# Redesigning a nanobody against a Streptomyces PH domain-containing protein

The target is a PH domain-containing protein from Streptomyces, or possibly one domain of it: MAVDRRNSVVVDINGVAFEDHGVSVDFSWEEIRSVHYKASGNGKALMVAVIHLDGGFFECAVEAKPRERLHQWFAHLAQVLGHYRPMG

The starting binder is a 118-residue nanobody: ELQLVESGGGLVQAGGSLTVSCAASGFTISDNTMGWSRQAPGKERELVAYILTIGVTDYEDTVKGRFTISRDNAKNTLYLQMNSLKPEDTAMYYCARLRNLPVPDAYWGQGTQVTVSG

In silico complex, binder last:
Amino acid sequence: MAVDRRNSVVVDINGVAFEDHGVSVDFSWEEIRSVHYKASGNGKALMVAVIHLDGGFFECAVEAKPRERLHQWFAHLAQVLGHYRPMG
Amino acid sequence: ELQLVESGGGLVQAGGSLTVSCAASGFTISDNTMGWSRQAPGKERELVAYILTIGVTDYEDTVKGRFTISRDNAKNTLYLQMNSLKPEDTAMYYCARLRNLPVPDAYWGQGTQVTVSG
Repeated sequence: MAVDRRNSVVVDINGVAFEDHGVSVDFSWEEIRSVHYKASGNGKALMVAVIHLDGGFFECAVEAKPRERLHQWFAHLAQVLGHYRPMG
Repeated sequence: ELQLVESGGGLVQAGGSLTVSCAASGFTISDNTMGWSRQAPGKERELVAYILTIGVTDYEDTVKGRFTISRDNAKNTLYLQMNSLKPEDTAMYYCARLRNLPVPDAYWGQGTQVTVSG
């Protein structure tokens, strides 16, 4: 869903998947306590965080090029999270 | 040079409150996930609270509702407010910069001792 040169964030029916400099981790919806996202302080990147039911945390940042894509990623994330996480 | 310096530890009676502080230099705390870990004698170090770069906080179950992690980005300082302290909270408390991706990594301060009597 969101990708740059080194990192990616995918949110789909299976859950949330991060890739960070070639290292991948996947979270099924059943093991996720919460998902959070925001723009980075410089406005260039999407930041996504997963908090696991066991209390572990994982963060991934993906730079938007061009910057207009960041708006598209926010809109898509809001829609997808509403679909797969209907309570919130 | 990167540095984390904890302070504010001490002796406190059970049921009491204490705030420990961590002054960071060499990096910006708001750009990093920060946390507090503790280690009691004979026990493994455990993460008790963290605050993500995005500002979300979470707590280990036994301190939830009693401890509050916060940061003052202008002072580059991390805090842990501890209320309703119990003897089981006695430990060396460490400030940490934490990362789980791409690989788990942690940078620890020197620690500040919290001792709860009663």

The site lies on the target's beta strands, where hydrophobic M47, A49, I51, F57 and F58 sit among polar and charged R33, H36, K38 and E59. The nanobody meets it mainly through its CDR2 and CDR3 loops. Numbering runs sequentially along each chain and follows no antibody scheme.

Every structure and effect on binding here comes from a model that predicts complexes and scores their interfaces; nothing is measured. Each mutant is built from the best design so far, the incumbent, and compared with it.

Problem: In CDR3, the binder's N100 hydrogen-bonds to the backbone of target F57 and rests against F57 and F58. What does N100D do?

Solution: The mutant is inferior by the score, and the model cannot place it confidently. Aspartate has nearly the same shape, but its side chain is charged and cannot donate a hydrogen bond, which probably suits this backbone contact poorly.

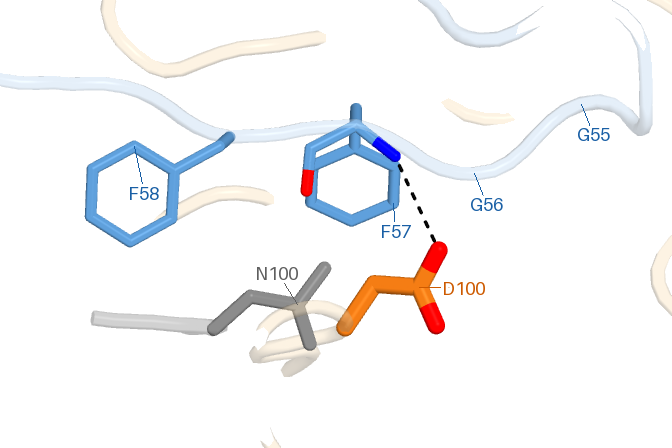
N100D beside target G55, G56, F57 and F58, with the old side chain gray, the new one orange and target residues blue. In every panel, a dashed line is a polar contact in that particular model; a bond that most other predictions lack is treated as absent in the text.

Problem: The same asparagine touches two target rings, F57 and F58. How does the aromatic change N100W fare?

Solution: By the score it is inferior to the starting design. No reliable arrangement emerges, though tryptophan may be too bulky to fit so near the target backbone.

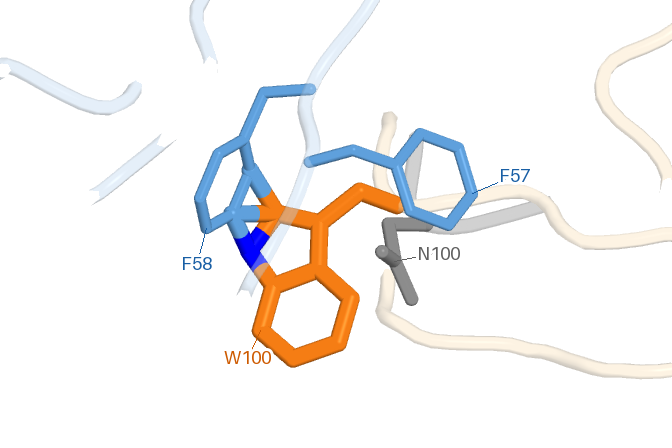
N100W with target F57 and F58.

Problem: The binder's L52, in CDR2, lies against target I51, F57 and E59. What happens with L52F?

Solution: Phenylalanine proves inferior by the score, so leucine stays. The mutant's placement is uncertain; a rigid ring may not fit the space that leucine fills.

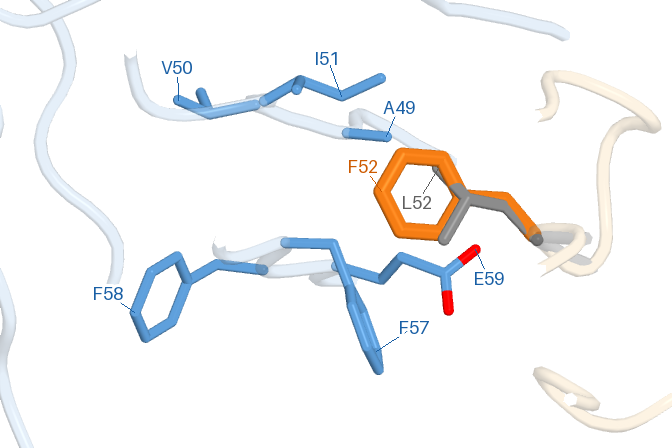
L52F laid onto the earlier design's pose, near target I51, F57 and E59.

Problem: Also in CDR2, I54 sits among target H36, K38, M47 and A49. How does I54F compare?

Solution: It is inferior by the score, and the starting design remains the incumbent. The model gives no dependable contacts. Both residues are hydrophobic, so size or shape is the likelier cause.

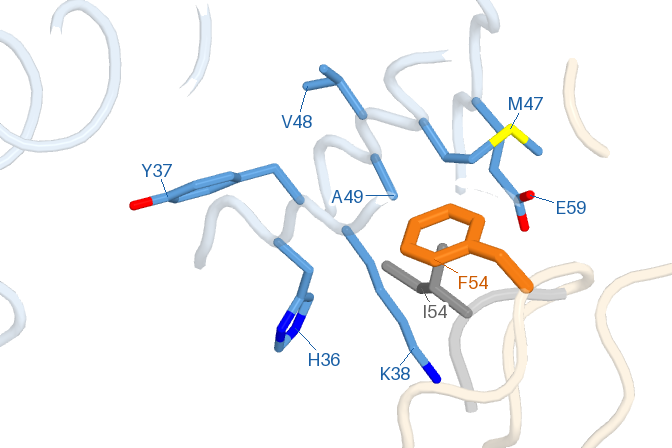
I54F among target H36, K38, M47 and A49.

Problem: The binder's Y50, in CDR2, leans on target F57 and hydrogen-bonds to the backbone of G55. What follows when Y50F removes its hydroxyl?

Solution: This mutant is superior by the score and becomes the incumbent. The ring still meets target F57, while the hydrogen bond goes, as does a packing contact between binder T53 and target E59. The hydroxyl seems dispensable, but the contacts do not explain the gain.

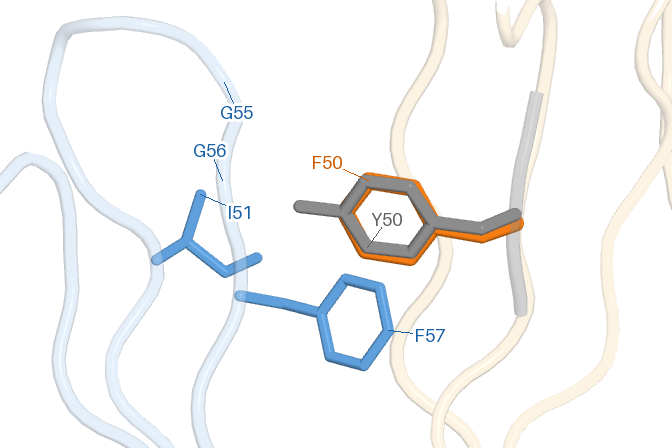
Y50F with target I51, G55, G56 and F57.

Problem: Binder F50 now touches target F57, and binder I54 still contacts target H36, K38, M47 and A49. What about F50W+I54N?

Solution: The pair is far inferior by the score and yields no trustworthy complex. Tryptophan could crowd target F57, or polar asparagine could serve the patch around M47 and A49 badly. The two effects cannot be separated.

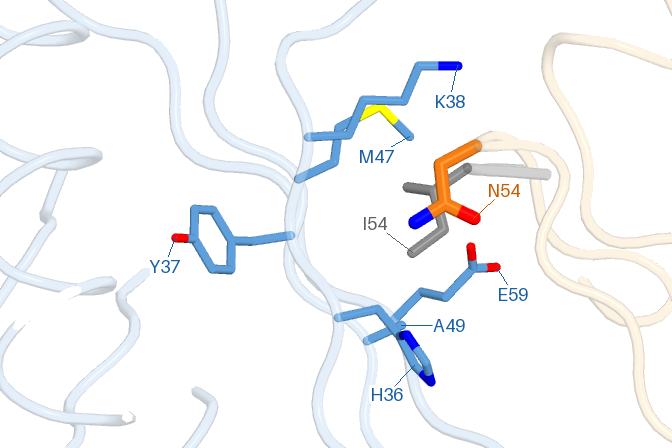
I54N laid onto the earlier design's pose, near target H36, K38, M47 and A49.

Problem: V56 in the binder's CDR2 rests on target H36. What does one more carbon, V56L, do?

Solution: Small as the change is, the result is far inferior by the score. The model no longer settles on a binding mode, which suggests that the space beside target H36 suits a short side chain.

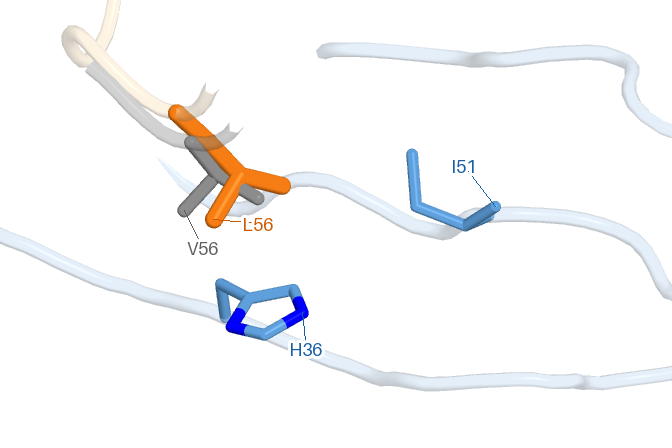
V56L with target H36 and I51.

Problem: I54M puts an unbranched side chain where the binder's isoleucine meets target H36, K38, M47 and A49. How does it fare?

Solution: Methionine is superior by the score, and the incumbent is now Y50F+I54M. M54 keeps those neighbors, adds target V48 and E59, and makes backbone hydrogen bonds with K38 and E59. A long, flexible chain probably settles into this patch better than isoleucine or phenylalanine.

Other contacts shift too. Binder D58 reaches target I51, binder N100 leaves target F57 to bond with the backbone of E59, and binder L101 trades target F18 for H52.

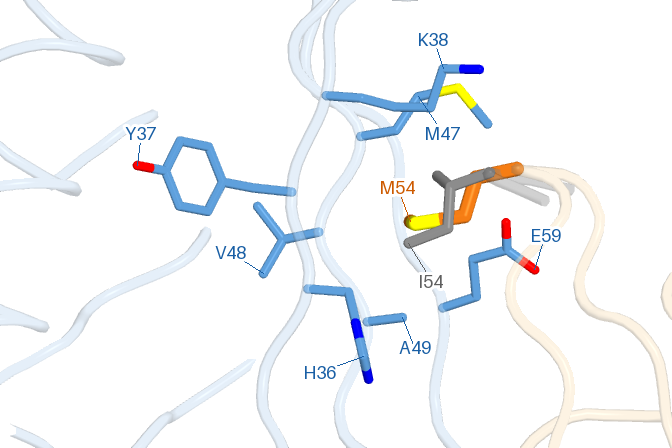
I54M among target H36, K38, M47, V48, A49 and E59.

Problem: The binder's D58, in CDR2, forms a salt bridge with target R33 and lies against R33 and I51. What is the effect of D58Y?

Solution: The mutant is superior by the score, so D58Y joins the incumbent. Tyrosine gives up the salt bridge but touches target R33, I51 and G55, while binder L101 gains target F27. Covering more surface plausibly outweighs a charge pair that competes with water.

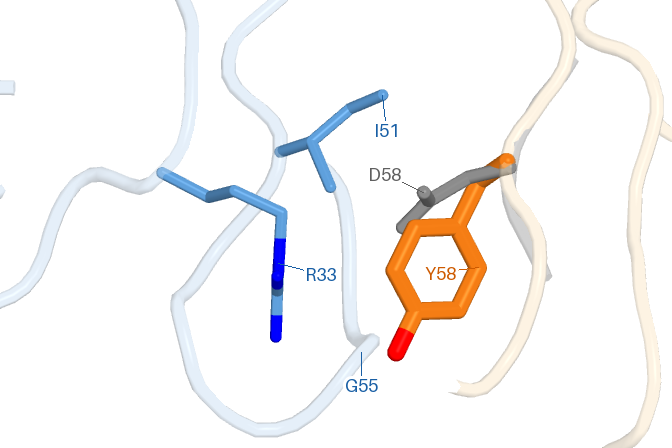
D58Y with target R33, I51 and G55.

Problem: In CDR2, binder T53 hydrogen-bonds to target E59 through both backbone and side chain, and binder V56 contacts target H36. What comes of T53F+V56Y?

Solution: By the score this is far inferior, with no convincing placement. Phenylalanine lacks threonine's hydrogen-bonding hydroxyl, and tyrosine is even larger than the leucine tried at 56. Either change could be responsible.

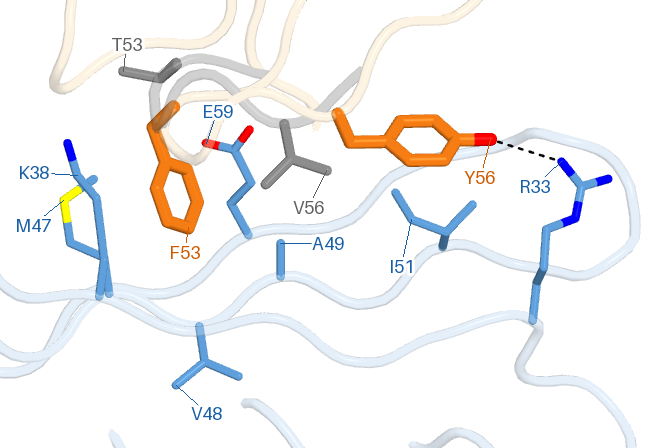
T53F+V56Y with target R33, K38, M47, I51 and E59.

Problem: Binder M54 nestles among target H36, K38, M47, V48 and A49, with a backbone hydrogen bond to K38, while binder V56 meets target H36. How does M54F+V56I compare?

Solution: The incumbent stays, as the mutant is far inferior by the score. Its contacts cannot be read with confidence. Phenylalanine at 54 is a suspect, given I54F, but the part played by V56I is unknown.

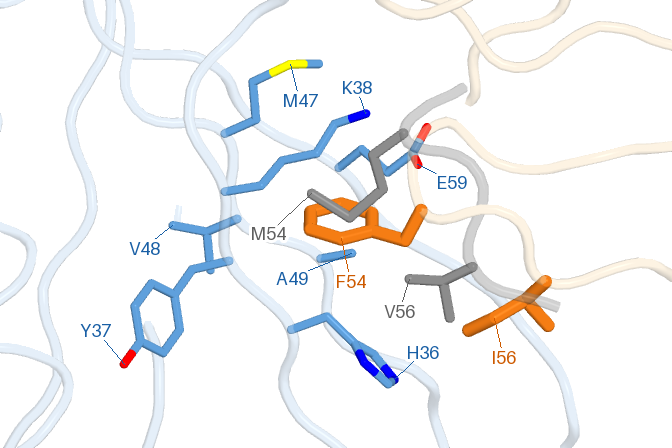
M54F+V56I near target H36, K38, M47, V48 and A49.

Problem: In CDR1, the binder's T33 touches target F57 and hydrogen-bonds to E59. What does T33H bring?

Solution: The two designs are about level by the score, and the incumbent keeps threonine. Histidine lies against target F57 and E59 without the hydrogen bond. Elsewhere, some contacts appear, such as binder V56 with target I51, and others vanish, including binder T53's backbone bond to target E59. Gains and losses may cancel.

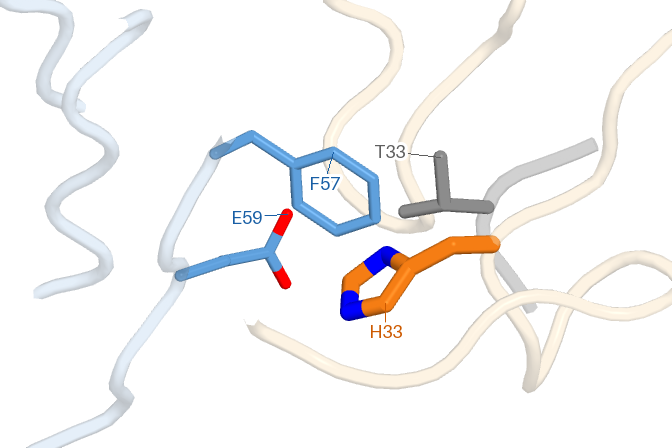
T33H with target F57 and E59.

Problem: Binder T33 still contacts target F57 and E59, and binder F50 now rests on target I51 and F57. What happens with two prolines, T33P+F50P?

Solution: Superior by the score, this mutant becomes the incumbent. P33 keeps the contact with target F57 but not the bond to E59, and P50 has no lasting contact with the target. Binder Y58 leaves target R33 and gains a hydrogen bond to the backbone of G55. The prolines may favorably stiffen or reshape the binder's backbone, but the contacts explain little, and neither change can be credited alone.

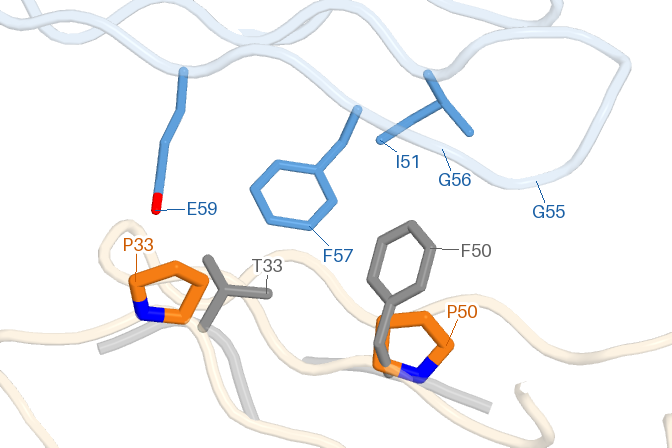
T33P+F50P with target I51, G55, F57 and E59.

Problem: Binder T53 hydrogen-bonds to target E59, while binder N100 bonds to that residue's backbone and touches target F58. Where does T53F+N100W land?

Solution: It lands far inferior by the score, and the predicted complex is unreliable. Each change has appeared in an earlier losing mutant. Together they replace two small polar partners of target E59 with large rings, probably sacrificing hydrogen bonds and adding crowding.

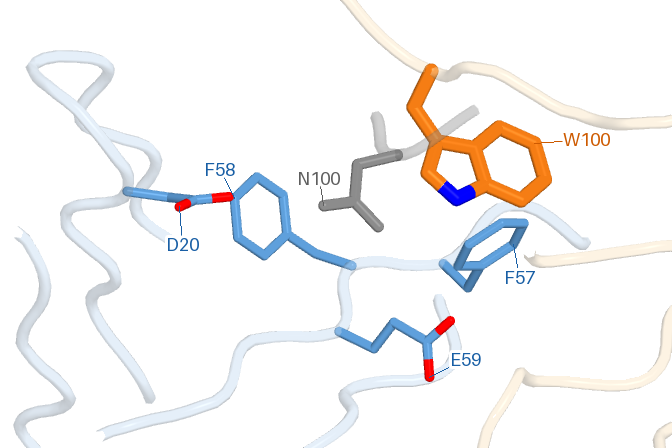
N100W laid onto the earlier design's pose, near target D20, F57, F58 and E59.

Problem: Binder M54 now spans target H36, Y37, K38, M47, V48 and A49, with backbone hydrogen bonds to K38 and E59. What does M54V do?

Solution: Valine is far inferior by the score, leaving the model unsure where the binder sits. Short and branched next to the backbone, it probably cannot reach across the patch that methionine covers.

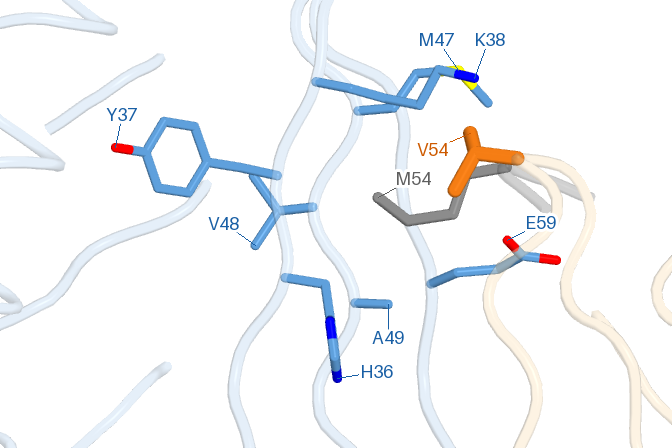
M54V laid onto the earlier design's pose, among target H36, Y37, K38, M47, V48 and A49.

Problem: Binder Y58 contacts target I51 and G55 and hydrogen-bonds to the G55 backbone, while its CDR2 neighbor Y59 only grazes target R33. How does Y58W+Y59H fare?

Solution: By the score the pair is far inferior, and the incumbent stands. W58 lies against target I51 and F57 but loses G55, and H59 makes no consistent contact. The missing hydrogen bond is a plausible cause, although Y59H may contribute.

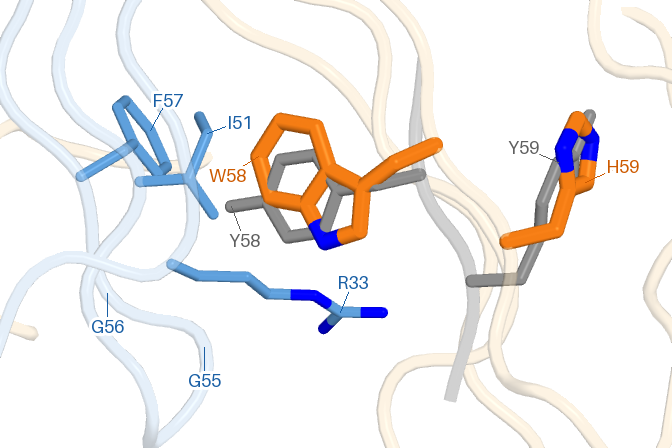
Y58W+Y59H with target R33, I51, G55, G56 and F57.

The best design overall carries T33P+Y50P+I54M+D58Y, has a confidently predicted interface and is far superior to the start by the score: ELQLVESGGGLVQAGGSLTVSCAASGFTISDNPMGWSRQAPGKERELVAPILTMGVTYYEDTVKGRFTISRDNAKNTLYLQMNSLKPEDTAMYYCARLRNLPVPDAYWGQGTQVTVSG

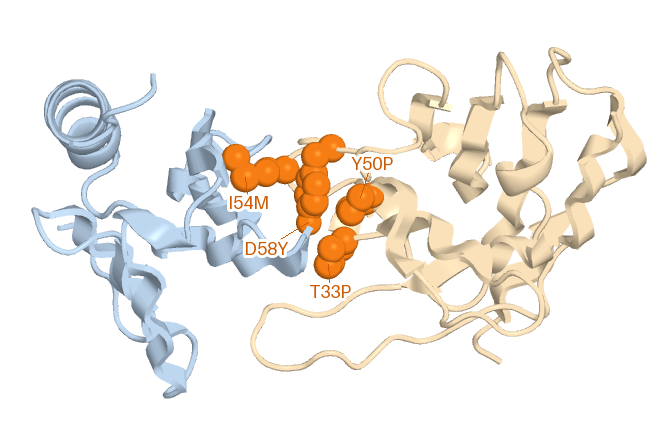
The whole final complex, with the target pale blue, the binder pale orange and the side chains that differ from the start as orange spheres.

The predictions favor a binder whose CDR2 carries much of the interface. Position 54 does best with long, flexible, hydrophobic methionine, spread over target residues 36 to 38 and 47 to 49. Position 58 prefers tyrosine to aspartate, covering target I51 and bonding to the backbone of G55. Small polar residues, the binder's T53 and N100, supply hydrogen bonds to target E59, and compact V56 fits against target H36.

Target F57 is the hydrophobic hub, surrounded by the binder's P33, L52, L98 and L101, the last of which also pairs with its backbone. Binder position 50 need not touch the target, at least when both it and position 33 are proline.

The predictions disfavor extra bulk at binder positions 52 and 56, phenylalanine or valine at 54, and aspartate or tryptophan at 100. Phenylalanine at 53 and tryptophan at 50 or 58 also look risky, though they appear only in paired changes. On this target, matching a side chain's shape to its patch seems to count for more than adding hydrophobic area.